Researcher: The target is a MADF domain-containing protein: MTQRLWLAEFIELYRNEPCLWQNKSKEYHDRERKSAAYKVLLEKIKEIDSTATIDTVKNKINTLRCTFKKEVLKVKSSQRSGSGKDDIYIPKLWYYDLLQFLTDQEVPRSSRSNISKDDEETNDVSK

The starting minibinder is: SPEEEAIQKFYEEAEKEFEYLSKNGTLDDLWDALDRAIDEFVERFGVEEAVDAVDELKDILKKFL

This is the structural model for those sequences.
Amino acid sequence: MTQRLWLAEFIELYRNEPCLWQNKSKEYHDRERKSAAYKVLLEKIKEIDSTATIDTVKNKINTLRCTFKKEVLKVKSSQRSGSGKDDIYIPKLWYYDLLQFLTDQEVPRSSRSNISKDDEETNDVSK
Amino acid sequence: SPEEEAIQKFYEEAEKEFEYLSKNGTLDDLWDALDRAIDEFVERFGVEEAVDAVDELKDILKKFL
């Protein structure tokens, strides 16, 4: 199994455990579902690191979330520099699209904020 | 520089919040605090500086995982 294929499969397993990332879901506060979800990811990591622990899983998630966030910020930074489409940063992270669920989660069904619904992203400073 | 000192103080404050949540909260509280810290960094210091700040905050949070 190639490292890229393994990582893509790990990310898909993570996406399928919304209790680990979807703060709007009821599962987000379910300790037993979270424990089971971490074990699923742990077994996946053990395919390439037999000594992995739950801390290994947490660190992997931390790294994925932060690496993804950096790419998001690079895109946003390039949009604010405003020299037109030729300067827009194109994400170089090959798994960038696989992690879009981290940014696509909706505002909670309860009123997260009407201001977020009007949302700065859609006021993309039409030039 | 004053900006560098403000950034260092920001990291020190984030570390205290992460430490507090590691003792009094959950791992989800830590993820939420990380996201909020990144967003606040963008607000105070700009998005371009925030790219590097994500790595620093990641490493700070790792201390408490």
């Amino acid at each position: 199994m190639t490292q890229r294929l393994w990582l893509a499969e790990f990310i898909e397993l993570y996406r399928n455990e919304p209790c680990l990332w979807q703060n709007k879901s009821k599962e987000y506060h379910d300790r037993e579902r979270k424990s089971a979800a971490y074990k699923v990811l742990l077994e996946k990591i053990k395919e390439i690191d037999s000594t992995a622990t739950i801390d290994t899983v947490k660190n992997k998630i931390n790294t994925l979330r932060c690496t993804f966030k950096k790419e998001v910020l690079k895109v946003k930074s390039s949009q604010r520099s405003g020299s037109g489409k030729d300067d827009i940063y194109i994400p170089k992270l090959w798994y960038y699209d696989l992690l879009q669920f981290l940014t696509d989660q909706e505002v909670p069904r309860s009123s997260r904020s009407n201001i977020s619904k009007d949302d700065e992203e859609t006021n993309d400073v039409s030039k | 520089s004053p900006e560098e000192e403000a950034i260092q103080k920001f990291y020190e404050e984030a570390e205290k919040e992460f430490e507090y949540l590691s003792k009094n909260g959950t791992l989800d509280d830590l993820w939420d605090a990380l996201d909020r810290a990144i967003d606040e960094f963008v607000e105070r210091f700009g998005v371009e500086e925030a790219v590097d700040a994500v790595d620093e905050l990641k490493d700070i949070l790792k201390k408490f995982l």

Where do they meet?

Modeller: The binder's second and third helices lie against a lysine-rich target helix. Binder aspartates pair with target Lys69 and Lys70, while binder valines cover target Cys66 and Leu73. All structures and effects on binding here are computed, not measured.

Researcher: Binder Leu34 only grazes target Asn62 and Cys66. Is Leu34Asp likely to reinforce the interaction?

Modeller: No, it likely undermines it badly, leaving no reliable bound pose. Leucine may support the binder's core, where burying a charge would be costly.

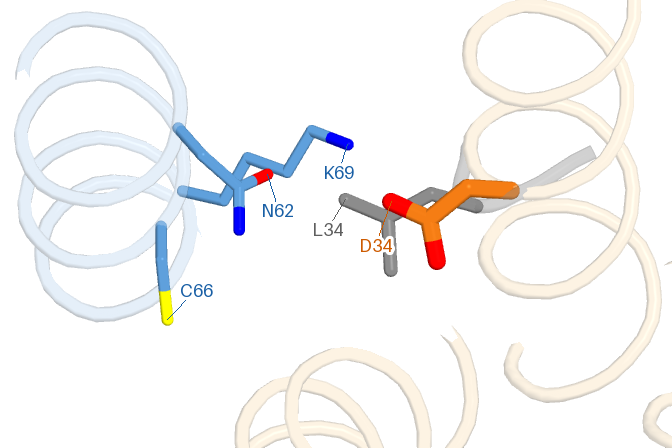
Leu34Asp near target Asn62, Cys66 and Lys69, with the old side chain gray, the new one orange and target residues blue. In every panel, a dashed line is a polar contact in that particular model; a bond that most other predictions lack is treated as absent in the text.

Researcher: Binder Val54 rests against target Cys66 and Lys70. Is Val54Tyr likely to strengthen binding?

Modeller: No, it probably weakens it. Tyrosine also reaches target Leu73, but the binder shifts, gaining salt bridges while its Leu27 leaves target Tyr38 and Lys58. The ring may be too bulky here.

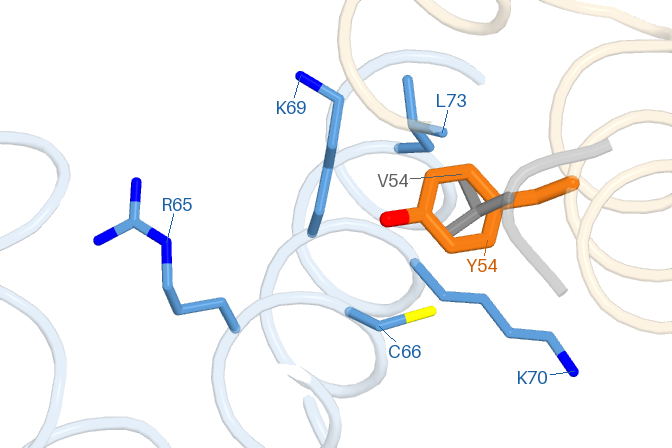
Val54Tyr with target Cys66, Lys70 and Leu73.

Researcher: Binder Asp28 touches target Tyr28 and pairs with target Lys34. Binder Lys58 meets target Asn62 and Cys66, and binder Leu65 meets target Lys58, Asn59 and Asn62. What does Asp28Trp/Lys58Trp/Leu65Trp do to affinity?

Modeller: It sharply reduces predicted affinity, and no convincing complex forms. Three large rings may be hard to accommodate, but no single replacement can be blamed.

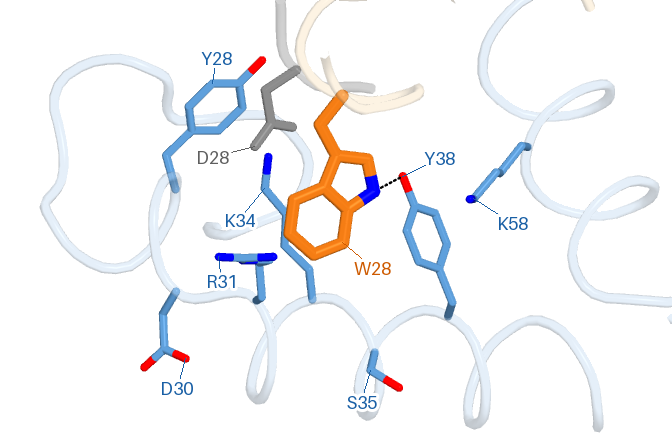
Asp28Trp with target Tyr28, Lys34 and Tyr38.

Researcher: Binder Ala50 just brushes target Leu73. Suppose Ala50Asp were introduced. What would happen?

Modeller: Binding would probably weaken greatly, with no dependable pose. Aspartate presumably sheds water near a hydrophobic surface without finding a compensating partner.

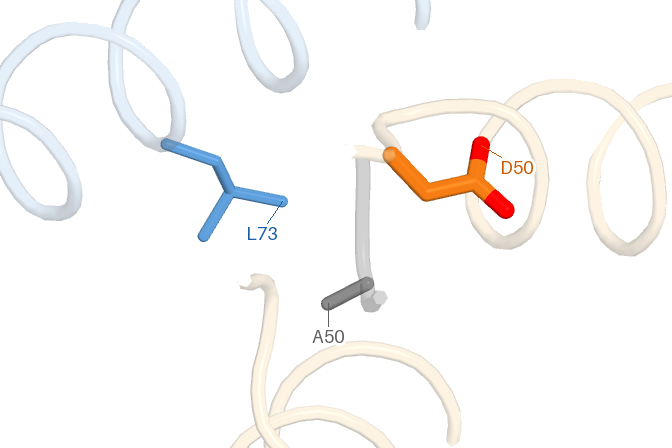
Ala50Asp laid onto the earlier pose, beside target Leu73.

Researcher: Binder Val51 lies against target Leu73 and Lys74. Does Val51Ile favour binding or disfavour it?

Modeller: It favours it in the prediction, making this the best design so far. Isoleucine touches the same residues, and its extra carbon may fill the space between them more snugly.

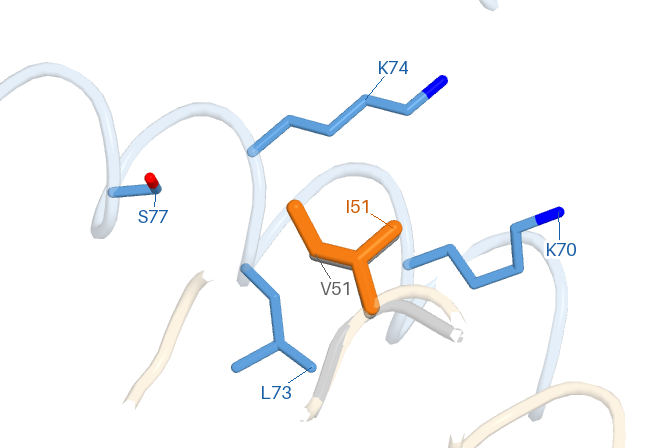
Val51Ile with target Lys70, Leu73 and Lys74.

Researcher: In that design, binder Leu27 touches target Tyr38 and Lys58, while binder Glu3 and Glu40 make no lasting contact. Is Glu3Met/Leu27Ile/Glu40Ile likely to reinforce the interaction?

Modeller: Yes, likely, and all three carry forward. Binder Ile27 meets target Asp55 and Lys58, while the other two stay off the interface. The pose shifts, with binder Asp35 trading target Arg65 for Lys69 and binder Ile51 reaching target Lys70. That reseating may help, though no one replacement can take the credit.

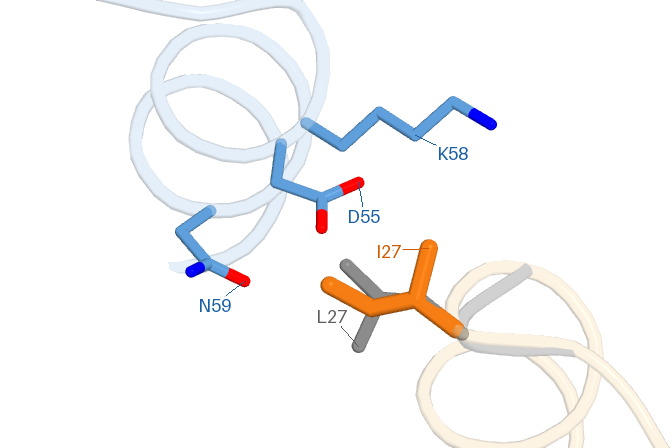
Leu27Ile with target Asp55, Lys58 and Asn59, the old binder laid onto the new pose.

Researcher: Binder Ile27 now sits on target Asp55 and Lys58, whereas binder Arg36 and Glu43 have no consistent target partner. Is Ile27His/Arg36Leu/Glu43Asn likely to strengthen binding?

Modeller: No, it probably weakens it severely, and the binder's placement becomes uncertain. This design alone cannot separate the three effects.

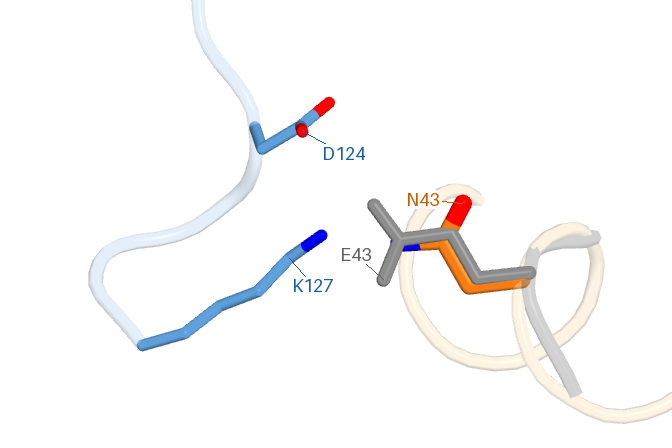
Glu43Asn laid onto the earlier pose, with target Asp124 and Lys127.

Researcher: Since binder Arg36 has no steady hold on the target, what does Arg36Val alone do to affinity?

Modeller: Predicted affinity falls steeply, and no credible pose remains. Interface contacts don't explain this. Perhaps arginine stabilises the binder's own acidic second helix.

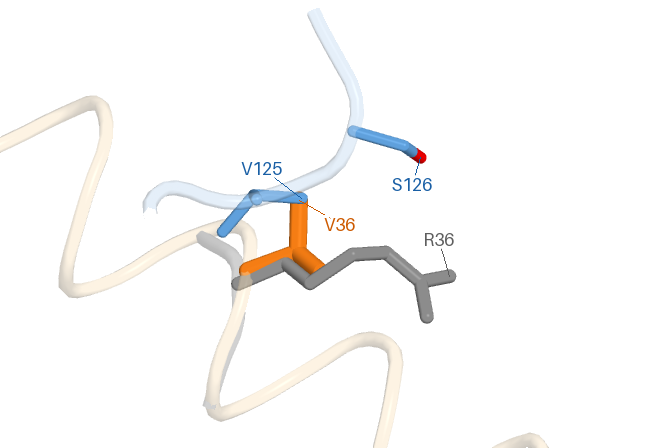
Arg36Val laid onto the earlier pose, with target Val125 and Ser126.

Researcher: Binder Val54 now leans on target Lys70. Suppose Val54Trp were introduced?

Modeller: Binding would probably be far weaker, with no trustworthy pose. Together with the tyrosine result, this suggests too little room for a large ring.

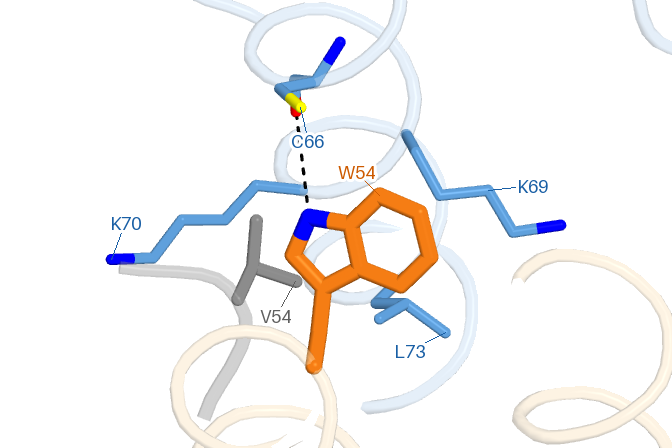
Val54Trp with target Cys66, Lys69, Lys70 and Leu73.

Researcher: Back at binder Arg36, outside the steady contacts, does Arg36Leu alone favour binding or disfavour it?

Modeller: It strongly disfavours it in the model, leaving the pose unresolved. Leucine suits helices, so valine's poor helix preference cannot account for both results.

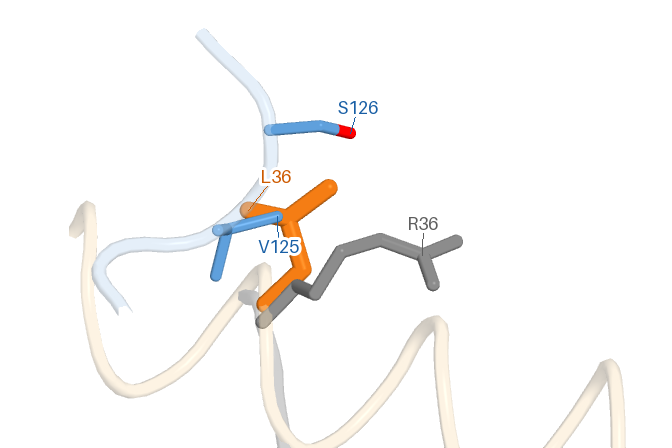
Arg36Leu laid onto the earlier pose, with target Val125 and Ser126.

Researcher: Is Arg36Ile, at that same unpartnered position, likely to reinforce the interaction?

Modeller: No, it likely undermines it greatly, again without a reliable pose. All three hydrophobic replacements remove a positive charge, which may matter to the binder's own structure.

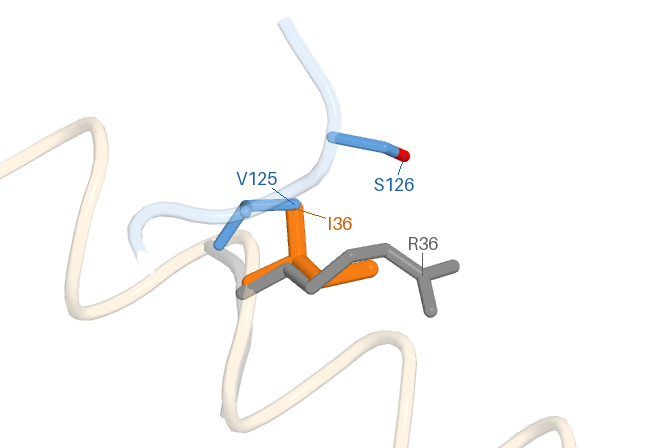
Arg36Ile laid onto the earlier pose, with target Val125 and Ser126.

Researcher: Binder Ile27 contacts target Asp55 and Lys58. Is Ile27Met likely to strengthen binding?

Modeller: No, it probably weakens it a great deal. Methionine keeps only target Lys58, and the pose shifts, returning binder Asp35 from target Lys69 to Arg65. Isoleucine's stiffer, branched shape may hold this end in place.

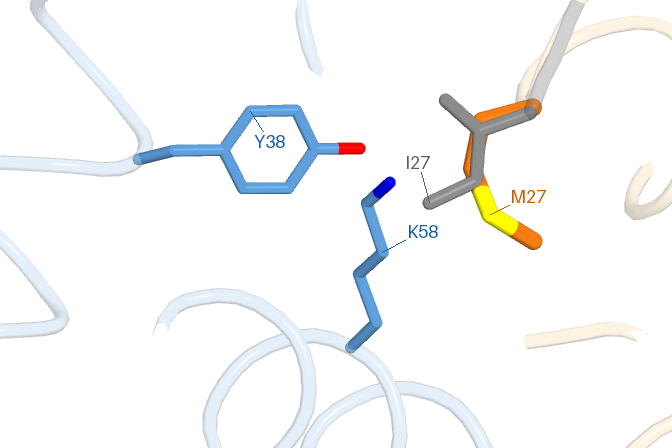
Ile27Met with target Tyr38 and Lys58, the old binder laid onto the new pose.

Researcher: Binder Asp55 forms a salt bridge with target Lys70. What does Asp55Tyr do to affinity?

Modeller: It greatly reduces computed affinity. Tyrosine still touches that lysine but cannot balance its charge, and the binder moves, separating its Asp35 from target Lys69. Losing these charge pairs plausibly explains the drop.

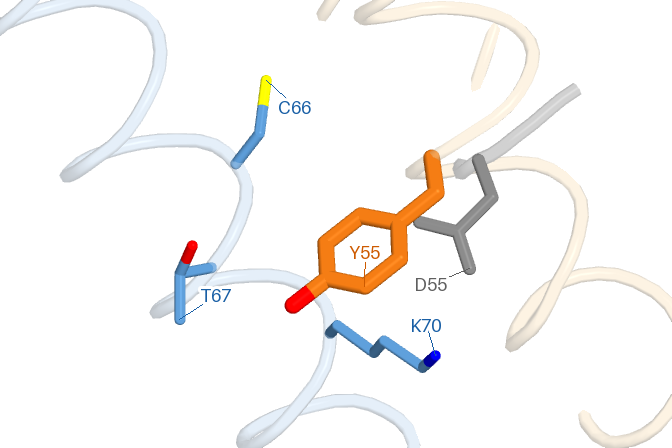
Asp55Tyr with target Cys66, Thr67 and Lys70.

Researcher: Binder Glu43 has no persistent target contact. Suppose Glu43Pro were introduced?

Modeller: Binding would probably weaken drastically. Proline makes no steady contact either, but it lacks the backbone hydrogen that helical bonding needs, so it may distort the second helix.

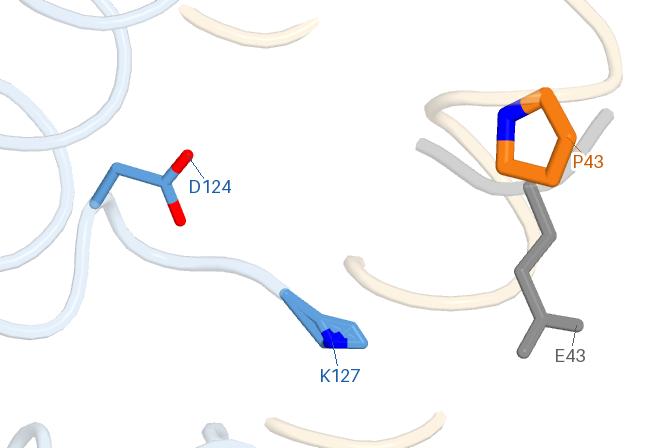
Glu43Pro with target Asp124 and Lys127.

Researcher: Binder Asp28 now pairs with target Lys58. Does Asp28Tyr favour binding or disfavour it?

Modeller: The prediction strongly disfavours it. The new ring touches target Leu20, Tyr28, Lys34 and Tyr38, and there is a backbone hydrogen bond to target Tyr28. But the salt bridge disappears, and the shifted binder loses its Asp35 pairing with target Lys69. Extra contact apparently cannot compensate.

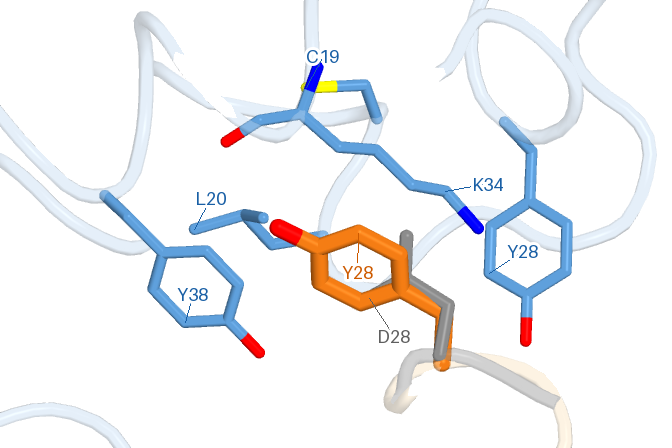
Asp28Tyr with target Leu20, Tyr28, Lys34 and Tyr38, the old binder laid onto the new pose.

Researcher: Binder Lys58 rests on target Cys66. Is Lys58Leu likely to reinforce the interaction?

Modeller: Yes, likely, and this becomes the best design so far. Leucine keeps that contact, although binder Ile27 loses touch with target Lys58. It may suit the nonpolar cysteine better, while removing a positive charge facing a lysine-rich surface.

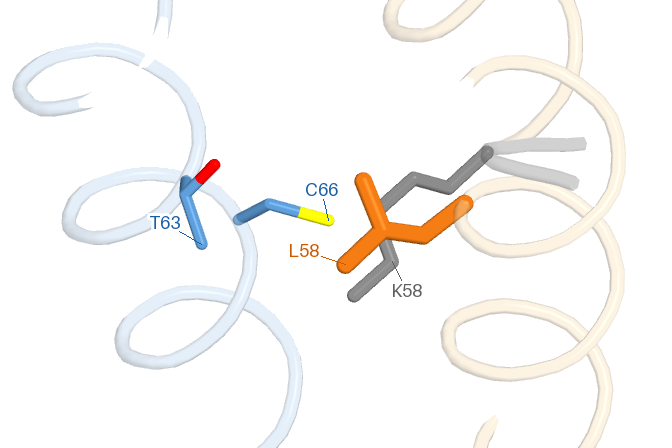
Lys58Leu with target Thr63 and Cys66.

Researcher: With binder Leu58 against target Cys66, is Leu58His likely to strengthen binding?

Modeller: No, it is probably neutral, so leucine stays. Histidine touches target Thr63 as well as Cys66. Since it is mostly uncharged, shedding lysine's charge may matter more here than being hydrophobic.

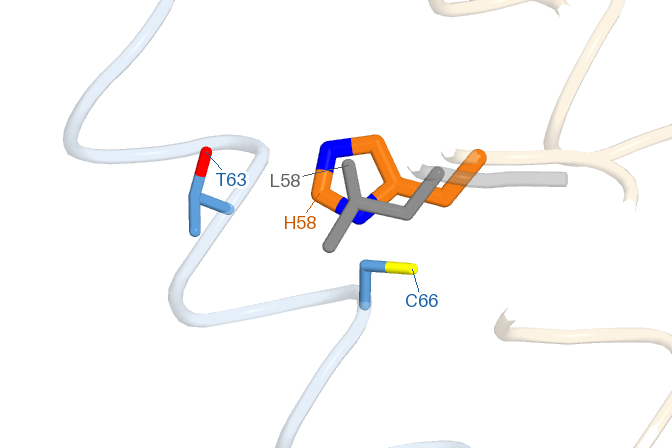
Leu58His with target Thr63 and Cys66.

Researcher: Which design is best overall?

Modeller: The one carrying Glu3Met/Leu27Ile/Glu40Ile/Val51Ile/Lys58Leu, which has a confidently modelled interface and is predicted to bind far better than the start: SPMEEAIQKFYEEAEKEFEYLSKNGTIDDLWDALDRAIDIFVERFGVEEAIDAVDELLDILKKFL

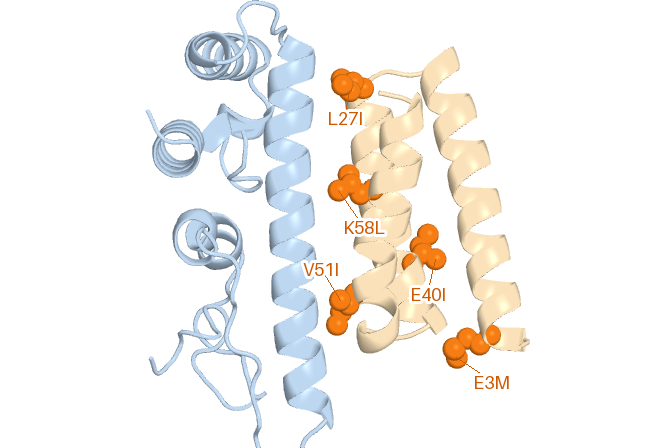
The whole final complex, with the target pale blue, the binder pale orange and side chains that differ from the start as orange spheres.

Researcher: What does this target want from a binder?

Modeller: The predictions favour acidic side chains facing its lysines: binder Asp28 for target Lys58, binder Asp35 and Asp39 for target Lys69, and binder Asp55 for target Lys70. Alongside these, they favour modest nonpolar side chains, with binder Val47, Ile51 and Val54 covering the target helix from Lys70 to Arg80, and an uncharged residue at binder position 58 over target Cys66. On the second helix, branched binder Ile27 meets target Asp55, binder Trp31 meets target Asn59 and Asn62, and binder Ile38 meets target Lys69.

Within the binder, they argue against large rings at 54, aromatics replacing the aspartates at 28 and 55, aspartate at 34 or 50, and methionine at 27. Even away from the steady contacts, they favour keeping binder Arg36 and avoiding proline at 43.